User: Which surface does this 65-residue minibinder cover on its target, an FAD-binding domain-containing protein from Thermotogota?

Target: MQVERYDVIVIGAGPAGCAASKILSENGARVLLIDKFGYDKDKGCGGGLTPKALRLLKKIFPRTRVEANPVRKLAVNYGKNGQTKKVCSLLFKNPIFYITTRSILDGELLKAAIESGLEFKKERAIAVEKSSEFFKVKTDNTEFHADYVLIAAGVFGLSLLTDKFHQKYSSIVHFKAKKLSNAASLTFFENGYVWYFPGVEKASIGSGVYSEGKQSFYKSMDNLKSTRYEIPENIDYRVTPIPDFSLDFIYKANELMDGCLLIGDSAGLVDSWTGEGISYALYSGMVAAKSIIKYRNSGLNKKYLRELQPILENLVMAVGLRNSFLRNFPEKVQLIKDKKFARLLFSYVSIFSKSIFGLGLKSYFIPGAKVRIESFKNEDGWS

Starting binder: SKVDRLIELGKELKASGFKDEQVKEDIIDVVKELNFEEKREATNRLSELNFQILTFYFYVFQKYG

Predicted structure:
């Protein structure tokens, strides 16, 4: 039986996989994108797109529309000793968050990826193996072959390659609720934070803690319960794994099998302070695709990691920022009252290093990016 | 070392109440010259020193690094 052969197989149809596969397809590669859920998934998370994530979405998916609620108001609080206290309320000139849902976002990105001319199959990958001439991607039903493989299969994607080591992770807990305000809220705790993100129709409320372990769910729930948000009895919480950032893991995992690259959450590319992964999923998908196009030879993984270095530098710095922010908690939360410092701190959600493929993403002295929700105001859902 | 210089400049900036513009420019010049290992060391040491200095360093690094 003849096994179909592709230039690249991309495993996982989240933001990273869709970005990489679309770019590869647009550059003439024969791409197979596989995902076990396709359009049927609801992988909800906080749903808060940062301005830098939106700029990347516009760059990679210029014709894609994602319904979101732009938010310019942010309440900042902290919780300690079972109580919460207000710190300040900030009004940004430009939106600081764009609140959507992951099922809507991921569905629109998958649609755009398929429209680029790639082949999509609803398949569950179970293993990736390298032969002397190509990669074999085994699914529950069949096998596919490719010259390169991208693993965009979430936090557990490494399991497709090996069982000898694993990505560490923590869990966030979140749910949808009735909107009570069009202001976002962040309540910081010494071990994590609680968010309230007003979406288009419903709010997203959730909690996460920084430490790994079996206690992450209970500690997240304790923080959530100490806020003033009413938690419906018997509500179905969604529990979502988030990688615990480790530079050593990123290198070890991506040097395991030359020509097979891990991207997004599968590579552990998450901001260890904010928990944001979408920006880094989009970036790493784009970088991986461009690296394949440019290099197409042995040593690809080292070249990919070199091209990824500006993102890795940002993620390392985020660890330092988190650790410093938490020292003598809640002392540093009070600094946010100073608008000059708040502008400096919140530029963090808008700026990427200029060296990442010449993106030149820039925002200074404007908390929240200058993001142009360009000419797509046909329903005013972006304004 | 470059990182030692950055730390001392950070302390000077803090002592000036974050108002010394020449020290800010000197910090920018040092950050442009750091390699990845020096950036890791700087992050680690600044995280123990002062959150506002670290935040300014992150801004400079993201903008100029």
């Amino acid at each position: 039986m003849q096994v179909e052969r592709y230039d690249v197989i991309v495993i996982g149809a989240g933001p990273a996989g869709c970005a990489a596969s679309k770019i590869l397809s647009e550059n003439g590669a024969r791409v197979l994108l596989i995902d076990k859920f396709g359009y049927d998934k609801d992988k909800g998370c906080g749903g808060g797109l940062t301005p830098k994530a939106l700029r990347l979405l516009k760059k990679i998916f210029p014709r894609t529309r994602v319904e979101a609620n732009p938010v310019r108001k942010l309440a900042v609080n902290y919780g300690k000793n079972g109580q919460t206290k207000k710190v300040c309320s900030l009004l940004f000139k430009n939106p600081i968050f764009y609140i959507t849902t992951r099922s809507i976002l991921d569905g629109e990105l998958l649609k755009a990826a398929i429209e680029s001319g790639l082949e999509f199959k609803k398949e569950r990958a179970i293993a990736v193996e390298k032969s002397s001439e190509f990669f074999k991607v085994k699914t529950d039903n069949t096998e596919f072959h490719a010259d390169y493989v991208l693993i965009a299969a979430g936090v557990f994607g490494l399991s497709l390659l090996t069982d000898k080591f694993h990505q560490k992770y923590s869990s966030i807990v979140h749910f949808k609720a009735k909107k009570l305000s069009n202001a976002a809220s962040l309540t910081f705790f010494e071990n994590g934070y609680v968010w309230y993100f007003p979406g288009v129709e419903k709010a997203s409320i959730g909690s996460g803690v920084y430490s790994e372990g079996k206690q992450s769910f209970y500690k997240s729930m304790d923080n959530l319960k100490s806020t003033r948000y009413e938690i419906p009895e018997n509500i179905d919480y969604r529990v979502t794994p988030i990688p615990d950032f480790s530079l050593d893991f990123i290198y070890k995992a991506n040097e395991l099998m030359d020509g097979c690259l891990l991207i997004g959450d599968s590579a552990g590319l998450v901001d260890s302070w904010t928990g944001e992964g979408i920006s880094y999923a989009l970036y790493s998908g784009m970088v991986a695709a461009k690296s394949i196009i440019k290099y197409r030879n042995s040593g690809l993984n080292k070249k990919y990691l070199r091209e990824l270095q500006p993102i890795l530098e940002n993620l390392v710095m985020a660890v330092g920022l988190r650790n410093s922010f938490l020292r003598n908690f809640p002392e540093k939360v009070q600094l946010i009252k100073d608008k000059k410092f708040a502008r400096l701190l919140f530029s963090y959600v808008s700026i990427f290093s200029k060296s990442i493929f010449g993106l030149g993403l820039k925002s200074y002295f404007i908390p929240g990016a200058k993001v142009r929700i360009e000419s797509f105001k046909n329903e005013d859902g972006w304004s | 070392s470059k990182v030692d210089r950055l730390i001392e400049l950070g302390k000077e900036l803090k002592a000036s109440g974050f108002k010394d513009e020449q020290v800010k420019e000197d910090i920018i010049d040092v950050v442009k010259e750091l390699n990845f290992e020096e950036k890791r060391e700087a992050t680690n040491r600044l995280s123990e020193l002062n959150f506002q200095i670290l935040t300014f360093y992150f801004y400079v690094f993201q903008k100029y690094g």

Reply: It covers a mostly helical patch with a nonpolar center, including target Met317, Leu321, Phe325, Phe341, Leu344 and Tyr348, bordered by charged Glu313 and Arg327. The binder lays its third and fourth helices across it. All structures and outcomes here are computed, and none is measured.

User: Each round is compared with the parent sequence, the best design so far. What do the binder edits p.Phe51Gln and p.Phe58Val do together?

Reply: They are predicted to be severely damaging. In the parent sequence, binder Phe51 sits among target Leu321, Ser324, Phe325, Lys332 and Phe341, while Phe58, also on helix 4, meets target Met317, Leu321 and Tyr348. The variant has no reliable placement, and this round cannot apportion blame.

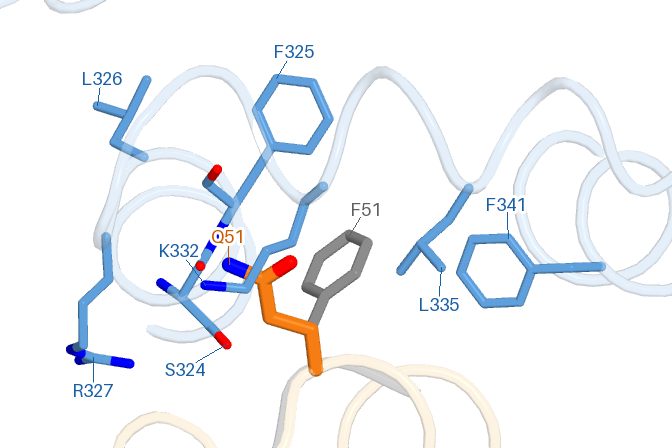
Binder p.Phe51Gln near target Phe325 and Phe341, with the old side chain gray, the new one orange and target residues blue. In every panel, a dashed line is a polar contact in that particular model; a bond that most other predictions lack is treated as absent in the text.

User: What about p.Gln52Val with p.Phe61Ile?

Reply: The modelled interface deteriorates sharply. Binder Gln52 originally rests on target Leu335 and Phe341, and binder Phe61 on target Glu313 and Met317; the new contacts are uncertain. Both replacements branch near the backbone, which may suit helix 4 poorly in this sequence.

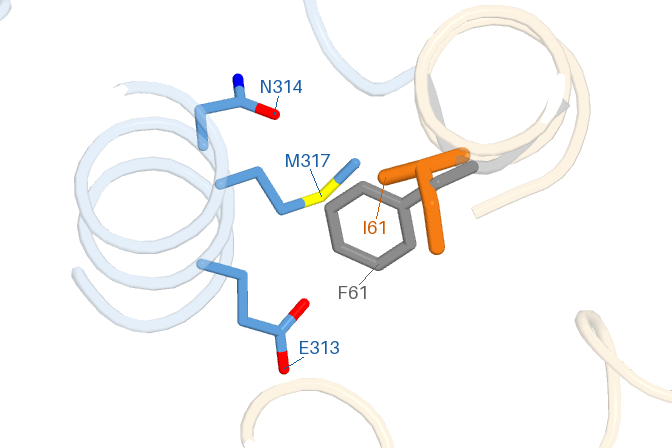
Binder p.Phe61Ile beside target Glu313, Asn314 and Met317.

User: And p.Glu48Asp with p.Phe61Asn?

Reply: This pair is predicted to be very damaging, leaving no dependable pose. Binder Glu48, on helix 3, forms a salt bridge with target Arg327 that the shorter aspartate might not reach. Asparagine also offers target Met317 less nonpolar surface. Either edit could be responsible.

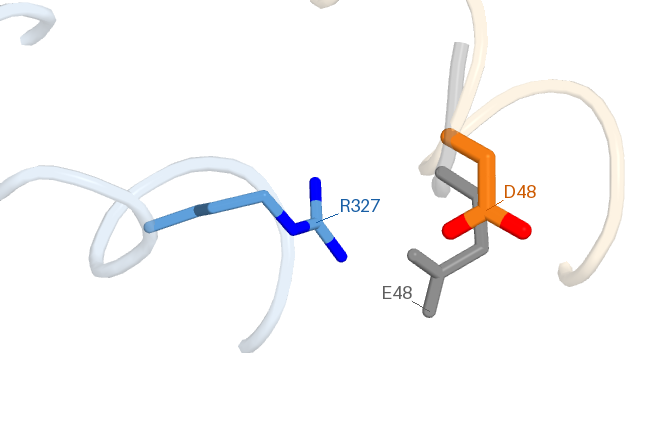
Binder p.Glu48Asp with target Arg327.

User: What does p.Phe58Val do alone?

Reply: It is predicted to be strongly advantageous and joins the parent sequence. Valine keeps the ring's contacts with target Met317, Leu321 and Tyr348. Binder Ser47 gains a hydrogen bond to the backbone of target Gly320, and binder Gln62 reaches target Tyr348, so the smaller side chain may let the helices settle better. This also implicates p.Phe51Gln in the first round.

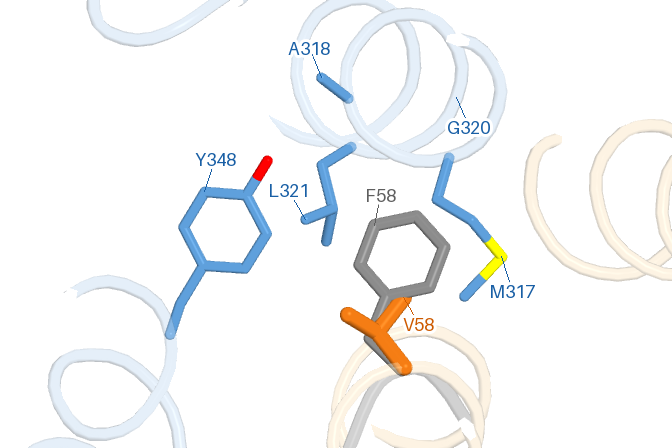
Binder p.Phe58Val among target Met317, Leu321 and Tyr348.

User: How do p.Phe36Ser and p.Phe61Arg fare?

Reply: The modelled interface deteriorates greatly, and the binder's position becomes uncertain. Binder Phe36, on helix 3, covers target Gln309, Leu312, Glu313 and Val316, a patch serine is probably too small to span. Arginine puts a charge where a ring meets target Met317. Their effects cannot be separated.

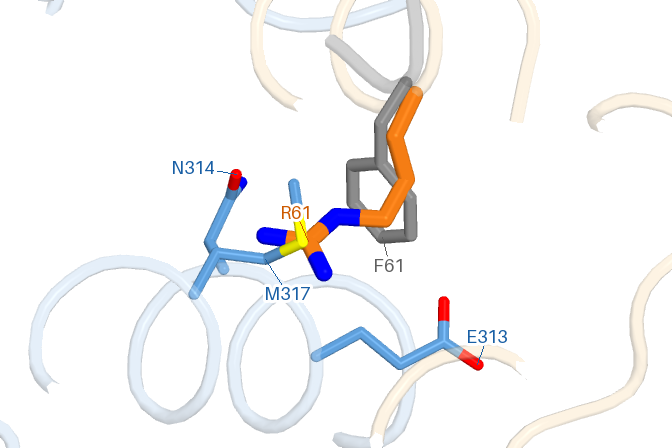
Binder p.Phe61Arg near target Glu313 and Met317.

User: And p.Phe56Tyr with p.Phe61Val?

Reply: Together they are predicted to be highly damaging. One adds a hydroxyl to the ring touching target Leu344, and the other shrinks the side chain against target Glu313 and Met317. With no trustworthy pose, the contacts do not explain the loss.

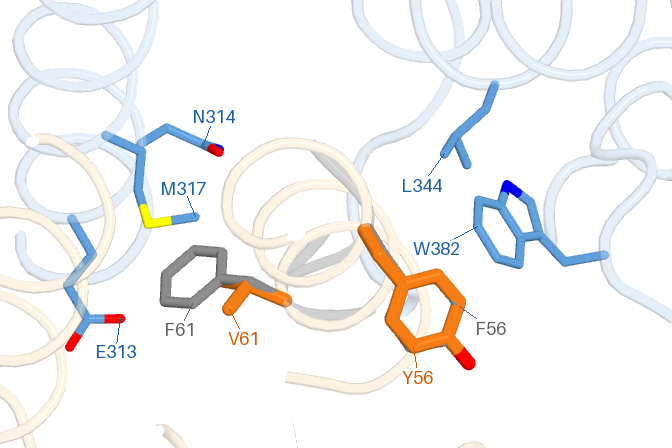
Binder p.Phe56Tyr and p.Phe61Val with target Glu313, Met317 and Leu344.

User: What happens with p.Phe51Tyr?

Reply: The modelled interface deteriorates severely, with no convincing placement. Binder Phe51 occupies a pocket whose lining includes target Leu321, Phe325, Phe341 and Leu345. Tyrosine adds only a hydroxyl, so the pocket probably lacks room for it or disfavors polar groups, which would also fit the glutamine result.

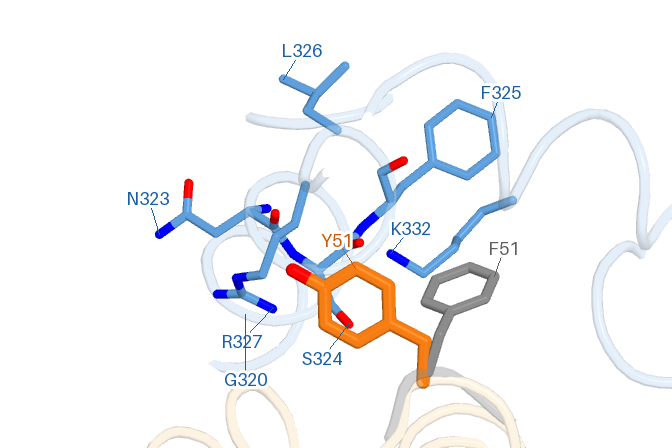
Binder p.Phe51Tyr near target Ser324, Phe325 and Lys332.

User: What about p.Arg40Val with p.Phe56Tyr?

Reply: The pair is predicted to be advantageous, and both carry forward. On helix 3, binder Arg40 touches target Leu247, whereas valine meets target Val316, a plausible nonpolar match. Binder Tyr56 stays against target Leu344. Target Val316 also trades binder Phe36 for Thr43, and the backbones of binder Phe51 and Gln62 gain hydrogen bonds to target Ser324 and Lys354, respectively. Binder Phe51 loses target Leu345, and binder Tyr59 loses target Ile351. Neither edit can take sole credit.

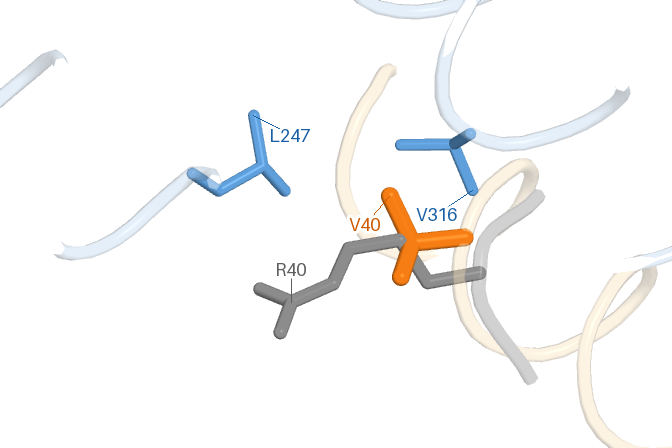
Binder p.Arg40Val with target Leu247 and Val316.

User: And p.Phe36Glu with p.Gly65Asp?

Reply: These are predicted to be heavily damaging, and no clear pose emerges. Binder Phe36 lies against target Leu247, Gln309, Leu312 and Glu313, while the terminal Gly65 only grazes target Ser355. Lost ring packing or repulsion from target Glu313 could contribute.

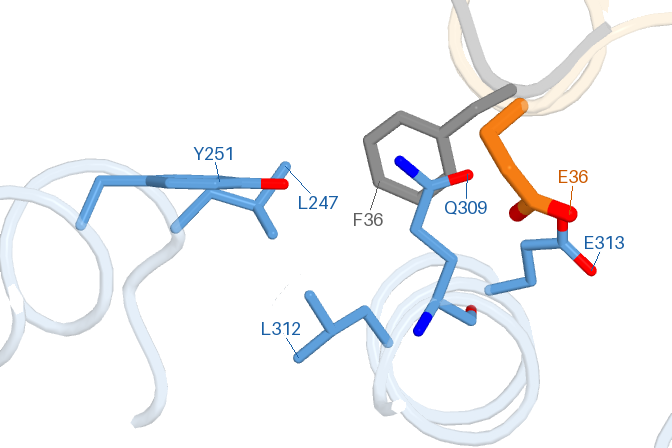
Binder p.Phe36Glu near target Leu247, Leu312 and Glu313.

User: What does p.Gly65Glu do by itself?

Reply: The modelled interface deteriorates drastically, and the binder cannot be placed reliably. Glycine's faint contact with target Ser355 does not explain that. The binder's end may need flexibility, or may accept extra bulk or negative charge poorly.

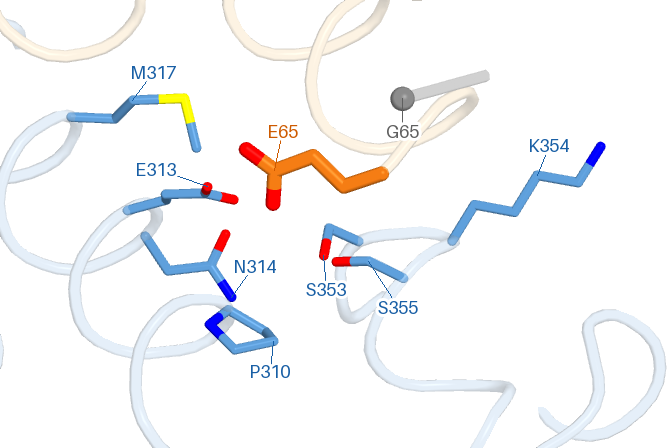
Binder p.Gly65Glu near target Glu313, Lys354 and Ser355.

User: How about p.Gln52Tyr with p.Val58Met?

Reply: They are predicted to be damaging, though less so than the preceding edit. Binder Tyr52 keeps target Phe341 but loses Leu335, while binder Met58 retains valine's partners. Binder Ser47 loses hydrogen bonds to target Gly320 and Ser324, and binder Phe61 leaves target Glu313. Despite added contacts with target Leu247 and Trp273, the larger side chains may unseat the helices.

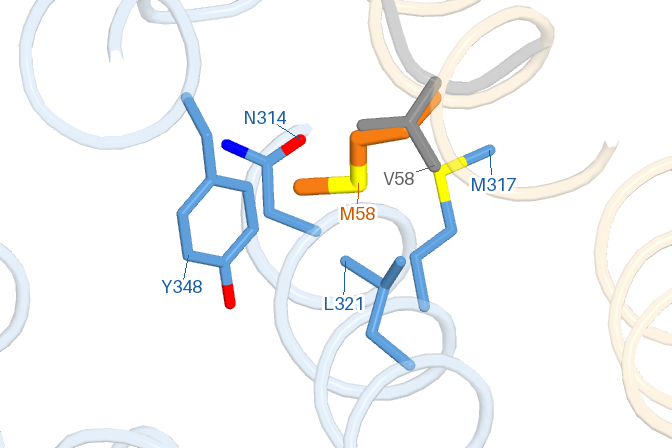
Binder p.Val58Met among target Met317, Leu321 and Tyr348.

User: And p.Gln52Thr?

Reply: It is predicted to be strongly damaging, with no credible pose. Threonine, like valine earlier, is short and branched, so it may fail to reach target Leu335 and Phe341 as glutamine does.

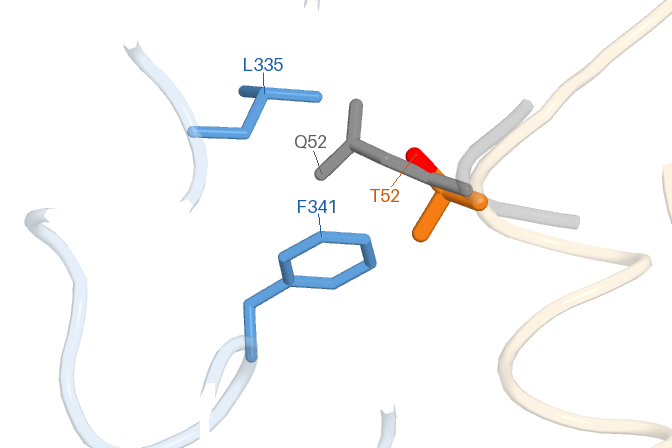
Binder p.Gln52Thr with target Leu335 and Phe341.

User: What comes of p.Asn50Asp?

Reply: The modelled interface improves, and the edit is kept. Either residue, in the loop before binder helix 4, merely brushes target Ser324. Binder Tyr59 regains target Ile351, while binder Phe61 and Gln62 lose target Glu313 and Tyr348, respectively. These shifts give no clear explanation, though aspartate may stabilize the start of the helix.

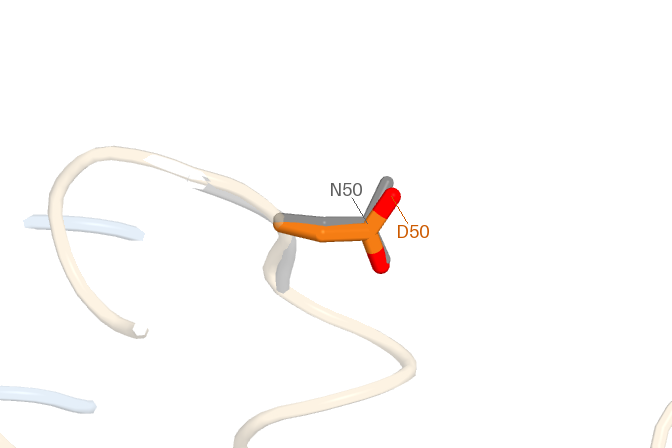
Binder p.Asn50Asp in close-up.

User: And p.Glu48His with p.Phe61Val?

Reply: The pair is predicted to be advantageous and enters the parent sequence. Histidine gives up the salt bridge and only skims target Arg327, while valine stays on target Met317. Binder Gln62 regains target Tyr348, and the backbone of binder Phe51 loses its hydrogen bond to target Ser324. The cause of the gain is unclear. Binder Tyr56 and Val61, damaging together earlier, now coexist, so their effect appears to depend on the surrounding sequence.

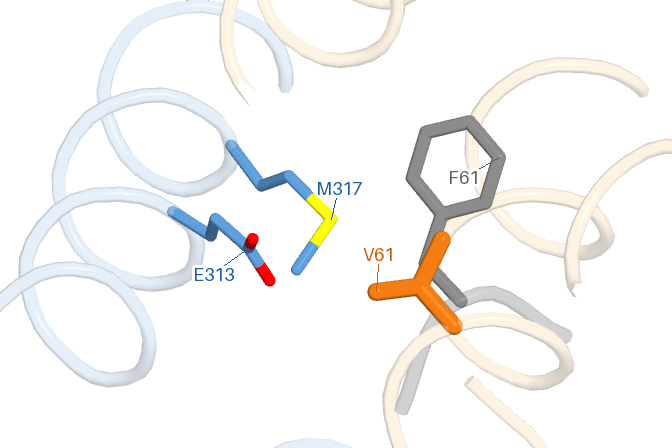
Binder p.Phe61Val beside target Glu313 and Met317.

User: Which design ranks highest overall?

Reply: The best is this sequence: SKVDRLIELGKELKASGFKDEQVKEDIIDVVKELNFEEKVEATNRLSHLDFQILTYYVYVVQKYG

It carries p.Arg40Val, p.Glu48His, p.Asn50Asp, p.Phe56Tyr, p.Phe58Val and p.Phe61Val. Its interface is confidently modelled and improves greatly on the start.

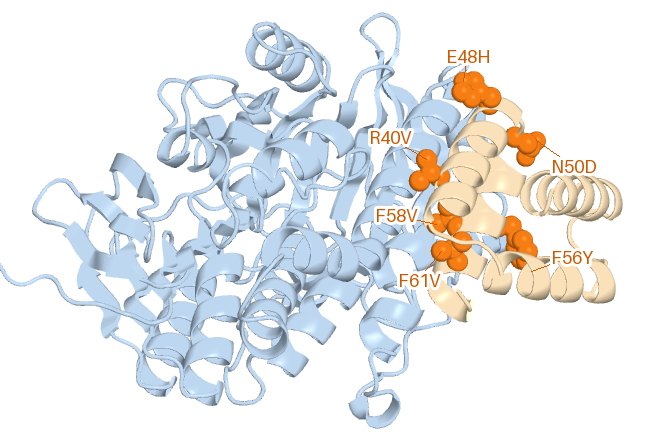
The whole final complex, with the target pale blue, the binder pale orange and side chains that differ from the start as orange spheres.

User: What does this target want from a binder?

Reply: The predictions favor closely fitted, largely nonpolar packing from binder helix 4: phenylalanine at 51 in the pocket by target Phe325 and Phe341, glutamine at 52 reaching target Leu335, and a compact valine at 58 against target Met317, Leu321 and Tyr348. Binder Leu54, Thr55 and Tyr59 extend that surface. Around it, binder Phe36 and Val40 add packing, Ser47 and Gln62 supply hydrogen bonds, and Lys39 pairs with target Glu313, although no round isolates these supporting positions.

The predictions also favor aspartate at binder position 50, and can do without a ring at 61 or the salt bridge to target Arg327 in a suitable background. They argue against polar groups at binder position 51, short branched residues at 52, a bulky ring at 58 and an acidic replacement for Gly65.